Editing a helical minibinder against a PilT domain

The target is a PilT domain-containing protein from Alicyclobacillaceae, possibly a single domain of it: MKPIEKIVIDANALLSIVIGGQAARRIVLHPKAPDLYAAVQAYSEVEKYLPILAERKKLNEKLLWSVWNMLPVEILAPPTNGPAWENAWNCLHQRDLDDVPTLALALEHHWPIWSQDKDFEEARDLCHVYSTAELLRILDG

The starting design is a minibinder of 63 residues: QRYISLKQIDNAIEAVPMVRKERDESENPDEKEELEDILQFAAKLIATYMEALRRERRRRRRR

Computed backbone of the complex, before any changes:
Amino acid sequence: MKPIEKIVIDANALLSIVIGGQAARRIVLHPKAPDLYAAVQAYSEVEKYLPILAERKKLNEKLLWSVWNMLPVEILAPPTNGPAWENAWNCLHQRDLDDVPTLALALEHHWPIWSQDKDFEEARDLCHVYSTAELLRILDG
Amino acid sequence: QRYISLKQIDNAIEAVPMVRKERDESENPDEKEELEDILQFAAKLIATYMEALRRERRRRRRR
Repeated sequence: MKPIEKIVIDANALLSIVIGGQAARRIVLHPKAPDLYAAVQAYSEVEKYLPILAERKKLNEKLLWSVWNMLPVEILAPPTNGPAWENAWNCLHQRDLDDVPTLALALEHHWPIWSQDKDFEEARDLCHVYSTAELLRILDG
Repeated sequence: QRYISLKQIDNAIEAVPMVRKERDESENPDEKEELEDILQFAAKLIATYMEALRRERRRRRRR
């Protein structure tokens, strides 16, 4: 099996790292961890939720920002036209417009997606989509 | 080739004393447990960053 070197992470998987998903954090810390990339739109979506998350968890918001700022995730601008954009748009815009940037980024670079969102099921014909459990199993070999 | 930067390392290192202080000052056992989990995550992430940085600096010096 070809190793996964680079992967696009969606907003829900990012949130799972922040709120203490044990499996998600194991992936980040794994010796074979892929380089993590996020569409700027998905990254910004998580930042909008951090104050709300702090309130629900009854934690200091500064603490959540500290965890967020240490994550090994690179932010990239997805394409806004061309084949990768058009394929992502046609695949997802009716069901989940917010996921289009993540899919477009993955298609542009030919990278897989790390996601917990079932809405990426339609994208499985276009690129590899891995759940946290699937990705961890692959890394553990 | 790695995207890890000195800023991410600095952020992780700066977070540890803040999280430790919050854990030590908390009177809520569930909150203390969550803060301890964050401390363990940060500590392991720092170790990973430092190893990656050492490898990158060795590669640059060989050029």

The site is mostly helical. On the target, I17, V28, L29, L63, V67 and M70 offer nonpolar side chains, with Q22 and R25 alongside. The stretch from K57 to N60 adds charged and polar groups, and L71 to E74 runs from a loop into a strand. The binder meets this surface with two helices and its N-terminal loop. All structures here are computed, so every effect on binding is a prediction, not a measurement. Each variant is made from the running best and compared with it, beginning with the starting design.

Q: F41, on the binder's second helix, packs against target I17, R25, V28, L29, V67 and L71. What does F41L do?

A: The edit is predicted to be deleterious, and the starting design stays. The variant has no reliable pose, so its contacts cannot be read. Leucine is still hydrophobic, but it is probably too small to bridge the target side chains that the flat ring reaches.

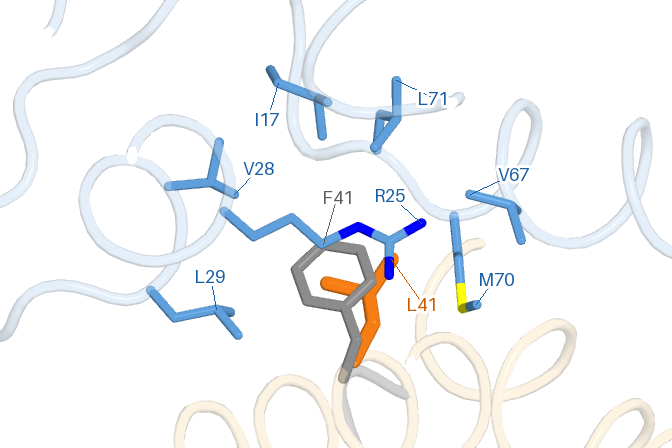
F41L near target I17, V28, L29 and V67, with the old side chain in gray, the new one in orange and target residues in blue. Here and below, any dashes link polar atoms that lie close in one sampled model; a bond that most other predictions lack is treated as absent in the text.

Q: Binder E22, on the first helix, makes a hydrogen bond to target N60. What happens with E22D, which keeps the charge on a shorter side chain?

A: The predicted effect is neutral, and the edit is not kept. D22 only grazes N60, and the pose shifts. Binder Y3 and Q8 lose their hold on the target's L71 to E74 stretch, while binder E14 forms a salt bridge with target K62 and binder A15 packs against target K62 and L63. These gains may offset the losses.

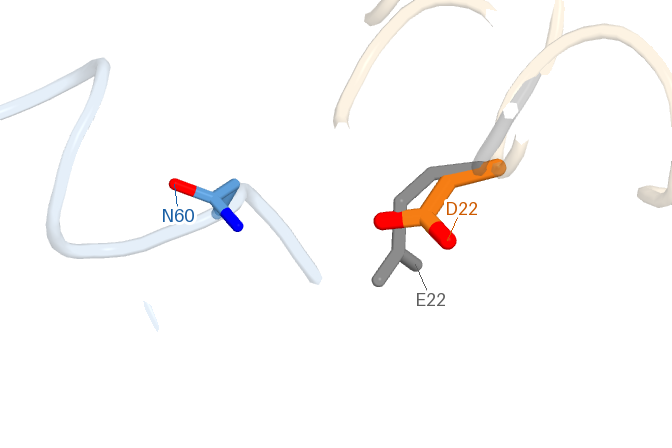
E22D beside target N60, with the old binder overlaid on the new pose.

Q: Binder L45, one helical turn beyond F41, rests on target L29, M70 and P72. How does L45M fare?

A: The modelled interface deteriorates, and the edit is dropped. No dependable pose emerges. Methionine has a similar volume but is unbranched and more flexible, so it may fill this space less snugly.

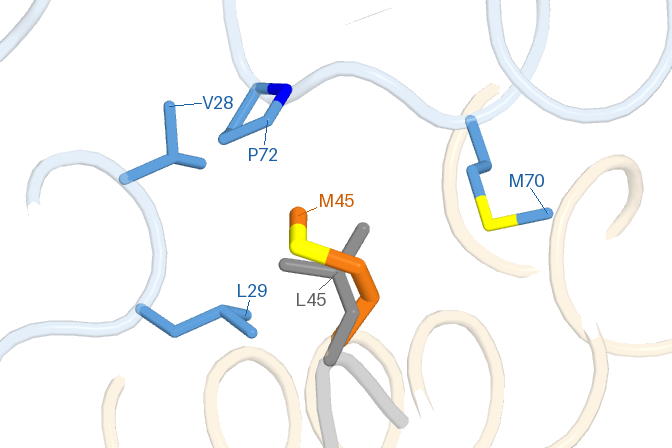
L45M with target V28, L29, M70 and P72.

Q: Binder A12 touches target M70, binder E34 forms a salt bridge with target K57, and F41 lies in its hydrophobic patch. What comes of A12I, E34D and F41E together?

A: The predicted effect is strongly negative, and none is kept. The binder cannot be placed with confidence. A carboxylate at 41, among largely nonpolar neighbours, is a plausible cause, but the bulkier residue at 12 and the shorter acid at 34 could also contribute.

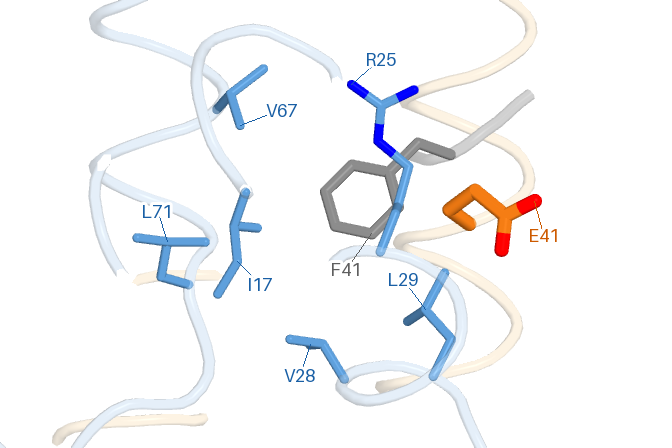
F41E with target I17, R25, V28, L29, V67 and L71.

Q: Back at binder L45, against target L29, M70 and P72, what does L45V do?

A: It is predicted to be deleterious and is set aside. Again the pose is uncertain. Valine is shorter and less at home in a helix. Since methionine also loses ground, this position seems to need leucine's shape as well as its hydrophobicity.

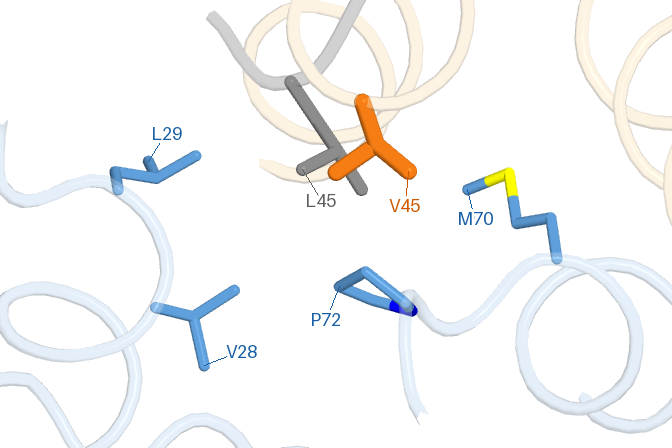
L45V with target V28, L29, M70 and P72.

Q: Binder Y49 hydrogen-bonds to the backbone of target M70 and packs on target P72, extending the nonpolar stripe of F41 and L45. What follows from F41Y, L45N and Y49W?

A: The modelled interface deteriorates sharply, so the starting design remains. There is no trustworthy pose to inspect. Tyrosine and asparagine bring polar groups to a greasy surface, where shedding water is costly, and tryptophan adds bulk. Their separate effects cannot be told apart.

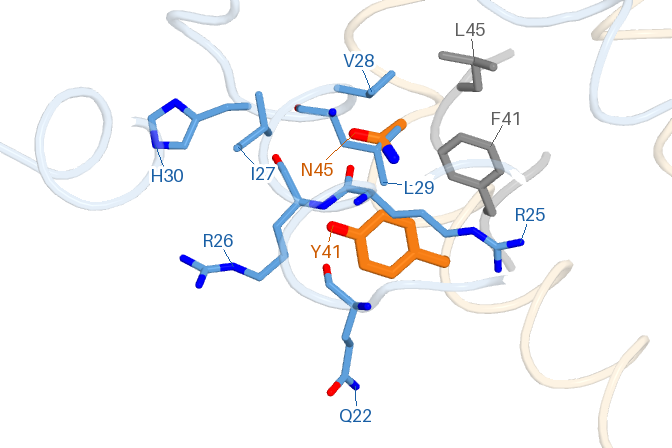
F41Y and L45N near target R25, V28 and L29, with the variant overlaid on the earlier pose.

Q: Binder M18 packs against target K62, E34 pairs with target K57, and L45 lies on target L29, M70 and P72. What about M18I, E34I and L45F?

A: The combination is predicted to be strongly deleterious and is discarded. No convincing pose is found. Isoleucine at 34 cannot make a salt bridge, and a ring at 45 may crowd its neighbours, though no single edit can be blamed.

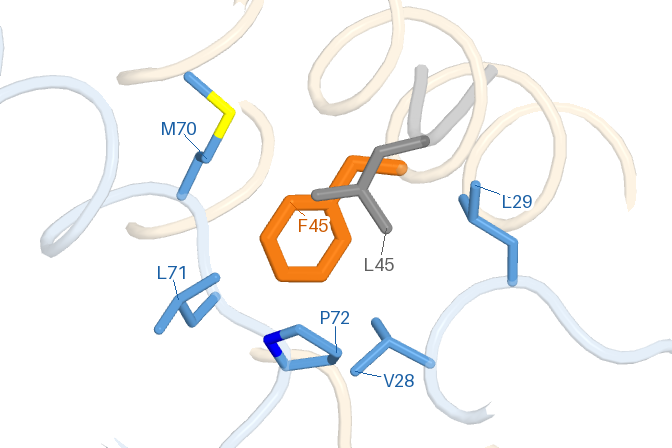
L45F near target L29, M70 and P72, with the variant overlaid on the earlier pose.

Q: Binder M18 touches target K62, binder I38 packs on target L63 and V67, and binder Y49 meets target M70 and P72. What do M18E, I38L and Y49Q do?

A: The modelled interface improves greatly, and all three edits enter the new running best. E18 has no lasting target contact. L38 packs against target L59, L63 and L64, and Q49 keeps the hydrogen bond to the M70 backbone while giving up P72. The pose shifts: binder I4, A15 and V19 gain contacts with target M70, L63 and N60, respectively, while binder Y3 and Q8 let go of the L71 to E74 stretch. Leucine suits a helix and may nest better among the target's leucines, but the credit belongs to the set.

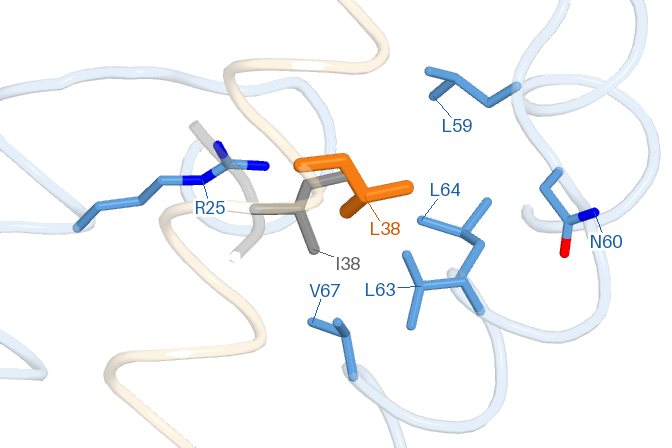
I38L with target L59, L63, L64 and V67.

Q: Binder T48, on the second helix, just brushes target L29. What is the effect of T48L?

A: It is predicted to be beneficial and is carried forward. L48 makes only light contact with target V28, L29 and P72. Binder Q49 gains packing on target M70, while binder L45 loses target L29. These contacts explain little; leucine may help by covering the edge of the nonpolar patch or by steadying the helix.

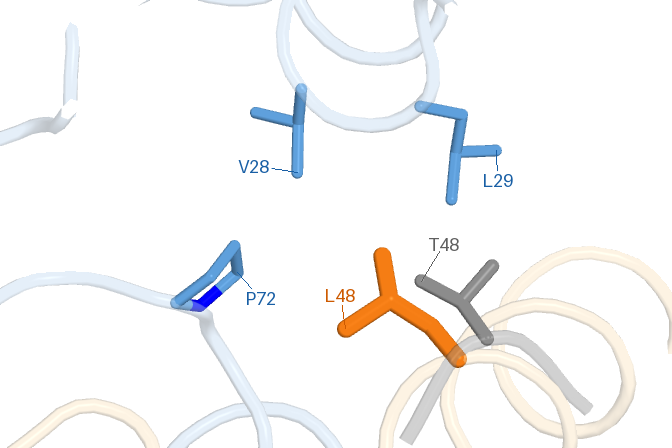
T48L with target V28, L29 and P72.

Q: Binder E31, early in the second helix, packs against target K58. How does E31N compare?

A: The predicted effect is positive, and N31 joins the running best. Its side chain makes a hydrogen bond to the backbone of K58. An acid beside a lysine looks attractive, but E31 was only packing there. A short amide that can donate a hydrogen bond probably fixes this target loop more precisely.

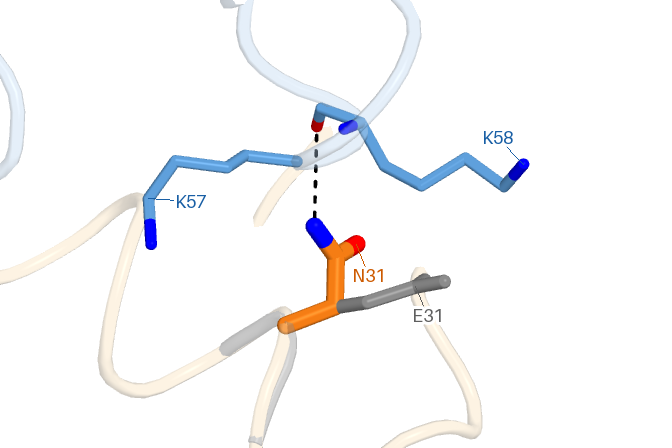
E31N with target K57 and K58.

Q: In the running best, binder L35 packs on target L59, F41 on target I17, R25, L29, V67 and L71, and L45 on target V67, M70 and L71. What happens with L35R, F41E and L45M?

A: The predicted effect is strongly negative, and the variant is dropped. Its pose is unreliable. Two hydrophobic contact residues become charged, which probably hampers their burial, and L45M was already unfavourable alone in the starting design.

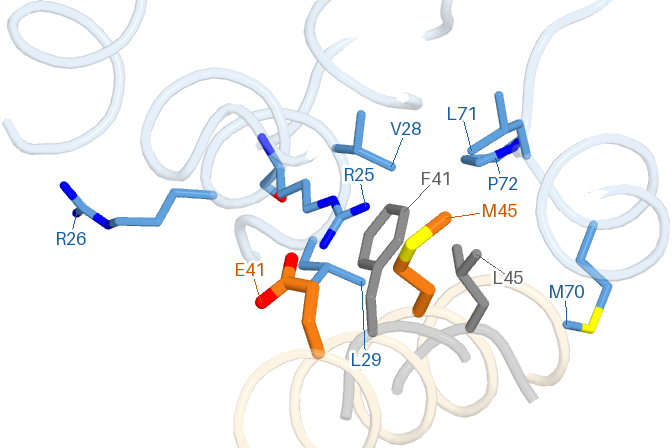
F41E and L45M near target R25, L29, M70 and L71, with the variant overlaid on the earlier pose.

Q: Binder L35 touches target L59, binder L38 now packs on target L59, L63 and V67, and F41 holds its patch. What do L35E, L38F and F41A bring?

A: The modelled interface deteriorates severely, leaving the running best unchanged. No pose can be trusted. Alanine probably leaves a cavity where the ring was, phenylalanine may overfill position 38, and glutamate is a poor partner for a leucine. Any of these could matter.

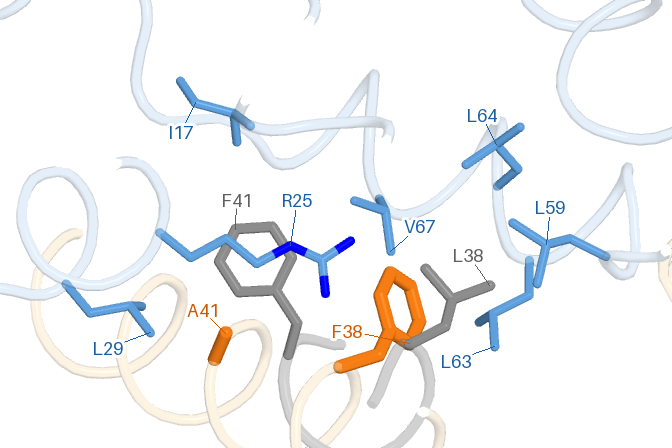
F41A and L38F near target I17, L29, L63 and V67, with the variant overlaid on the earlier pose.

Q: Binder K44 lies against target L29. What does K44V do?

A: It is predicted to be strongly deleterious and is not kept. V44 still packs on L29, and binder F41 gains target V28, but the pose shifts. On the first helix, binder A12, A15 and V19 lose their contacts with target M70, L63 and N60, respectively. Lysine's long, flexible chain may allow a seating that short, branched valine does not, so a local contact survives while distant ones suffer.

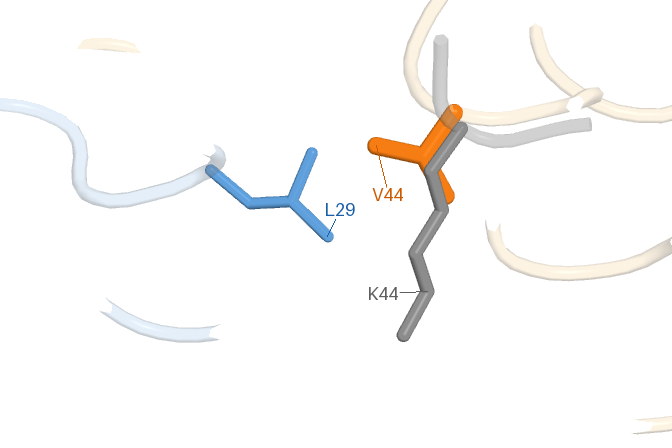
K44V beside target L29.

Q: Binder Q1, in the N-terminal loop, lightly touches target L71, V73 and E74. What about Q1E?

A: The predicted effect is neutral, and Q1 stays. E1 makes no persistent contact with the target, suggesting that the original touch contributes little.

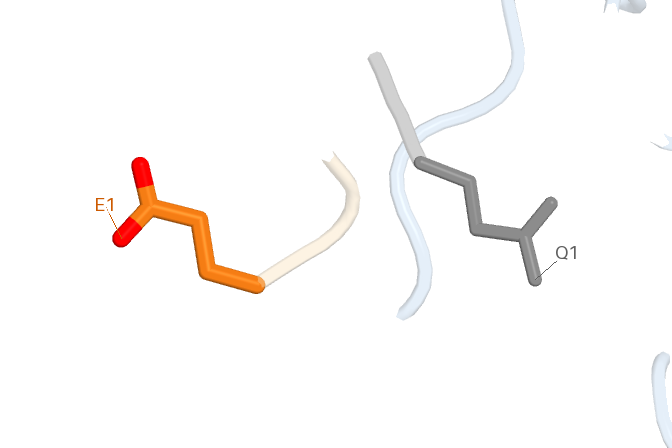
Q1E, with the old binder overlaid on the new pose and no target residue near enough to draw.

Q: Binder R2 skims target V73 and E74. How does R2Y fare?

A: The modelled interface is about as good as before, and the edit is left out. Y2 finds no steady partner. The arginine's nearness to E74 apparently does not amount to a useful charge pair.

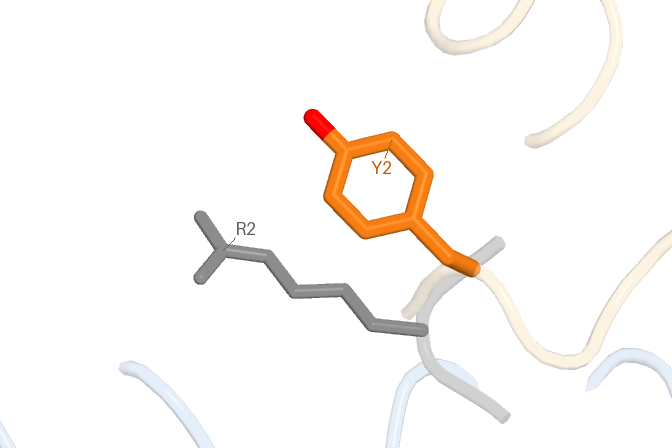
R2Y, with the old binder overlaid on the new pose and no target residue near enough to draw.

Q: Binder D30, next to N31, has no stable target contact. What comes of D30F?

A: The predicted effect is strongly negative, and the edit is rejected. F30 does pack against target K58, L59 and N60, and binder L38 gains target L64. However, N31 swaps its side-chain hydrogen bond to the K58 backbone for one between backbones, and binder A15 and E22 lose packing on target L63 and N60, respectively. The ring may disturb the fit around this loop, and aspartate may have stabilized the start of the binder's helix. Added contacts need not mean a better design.

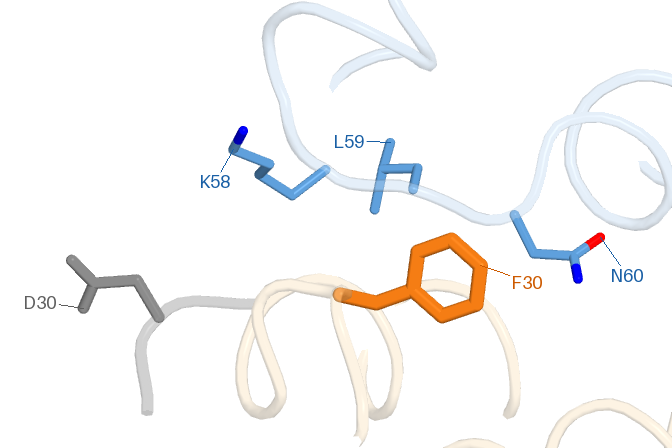
D30F near target K58, L59 and N60, with the old binder overlaid on the new pose.

The overall best carries M18E, E31N, I38L, T48L and Y49Q, and its confidently modelled interface is predicted to be far better than the starting one: QRYISLKQIDNAIEAVPEVRKERDESENPDNKEELEDLLQFAAKLIALQMEALRRERRRRRRR

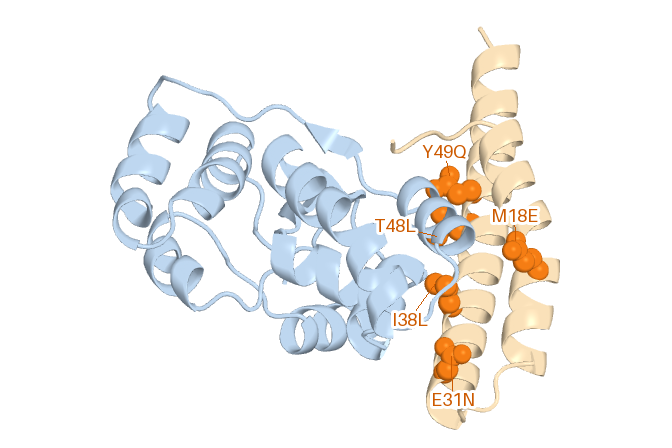
The final complex, with the target in pale blue, the binder in pale orange and side chains that differ from the start as orange spheres.

The predictions favor a hydrophobic stripe along the binder's second helix. Position 41 is best served by phenylalanine against target I17, R25, L29, V67 and L71, and position 45 by leucine against target V67, M70 and L71. Leucines at binder 35 and 38 cover target L59 and L63, though neither was tested alone, and leucine at 48 helps at the edge. From the first helix, binder A12, A15 and V19 add packing on target M70 and L63.

Around that core, the favored design places polar partners: binder N31 and Q49 bond to the backbones of target K58 and M70, binder E34 pairs with target K57, and binder E22 and D37 bond to target N60 and Q22. The binder's first two positions seem to matter little. The predictions argue against shrinking 41, reshaping 45, putting charge into the hydrophobic stripe, replacing lysine at 44 with valine, or adding a bulky ring at 30.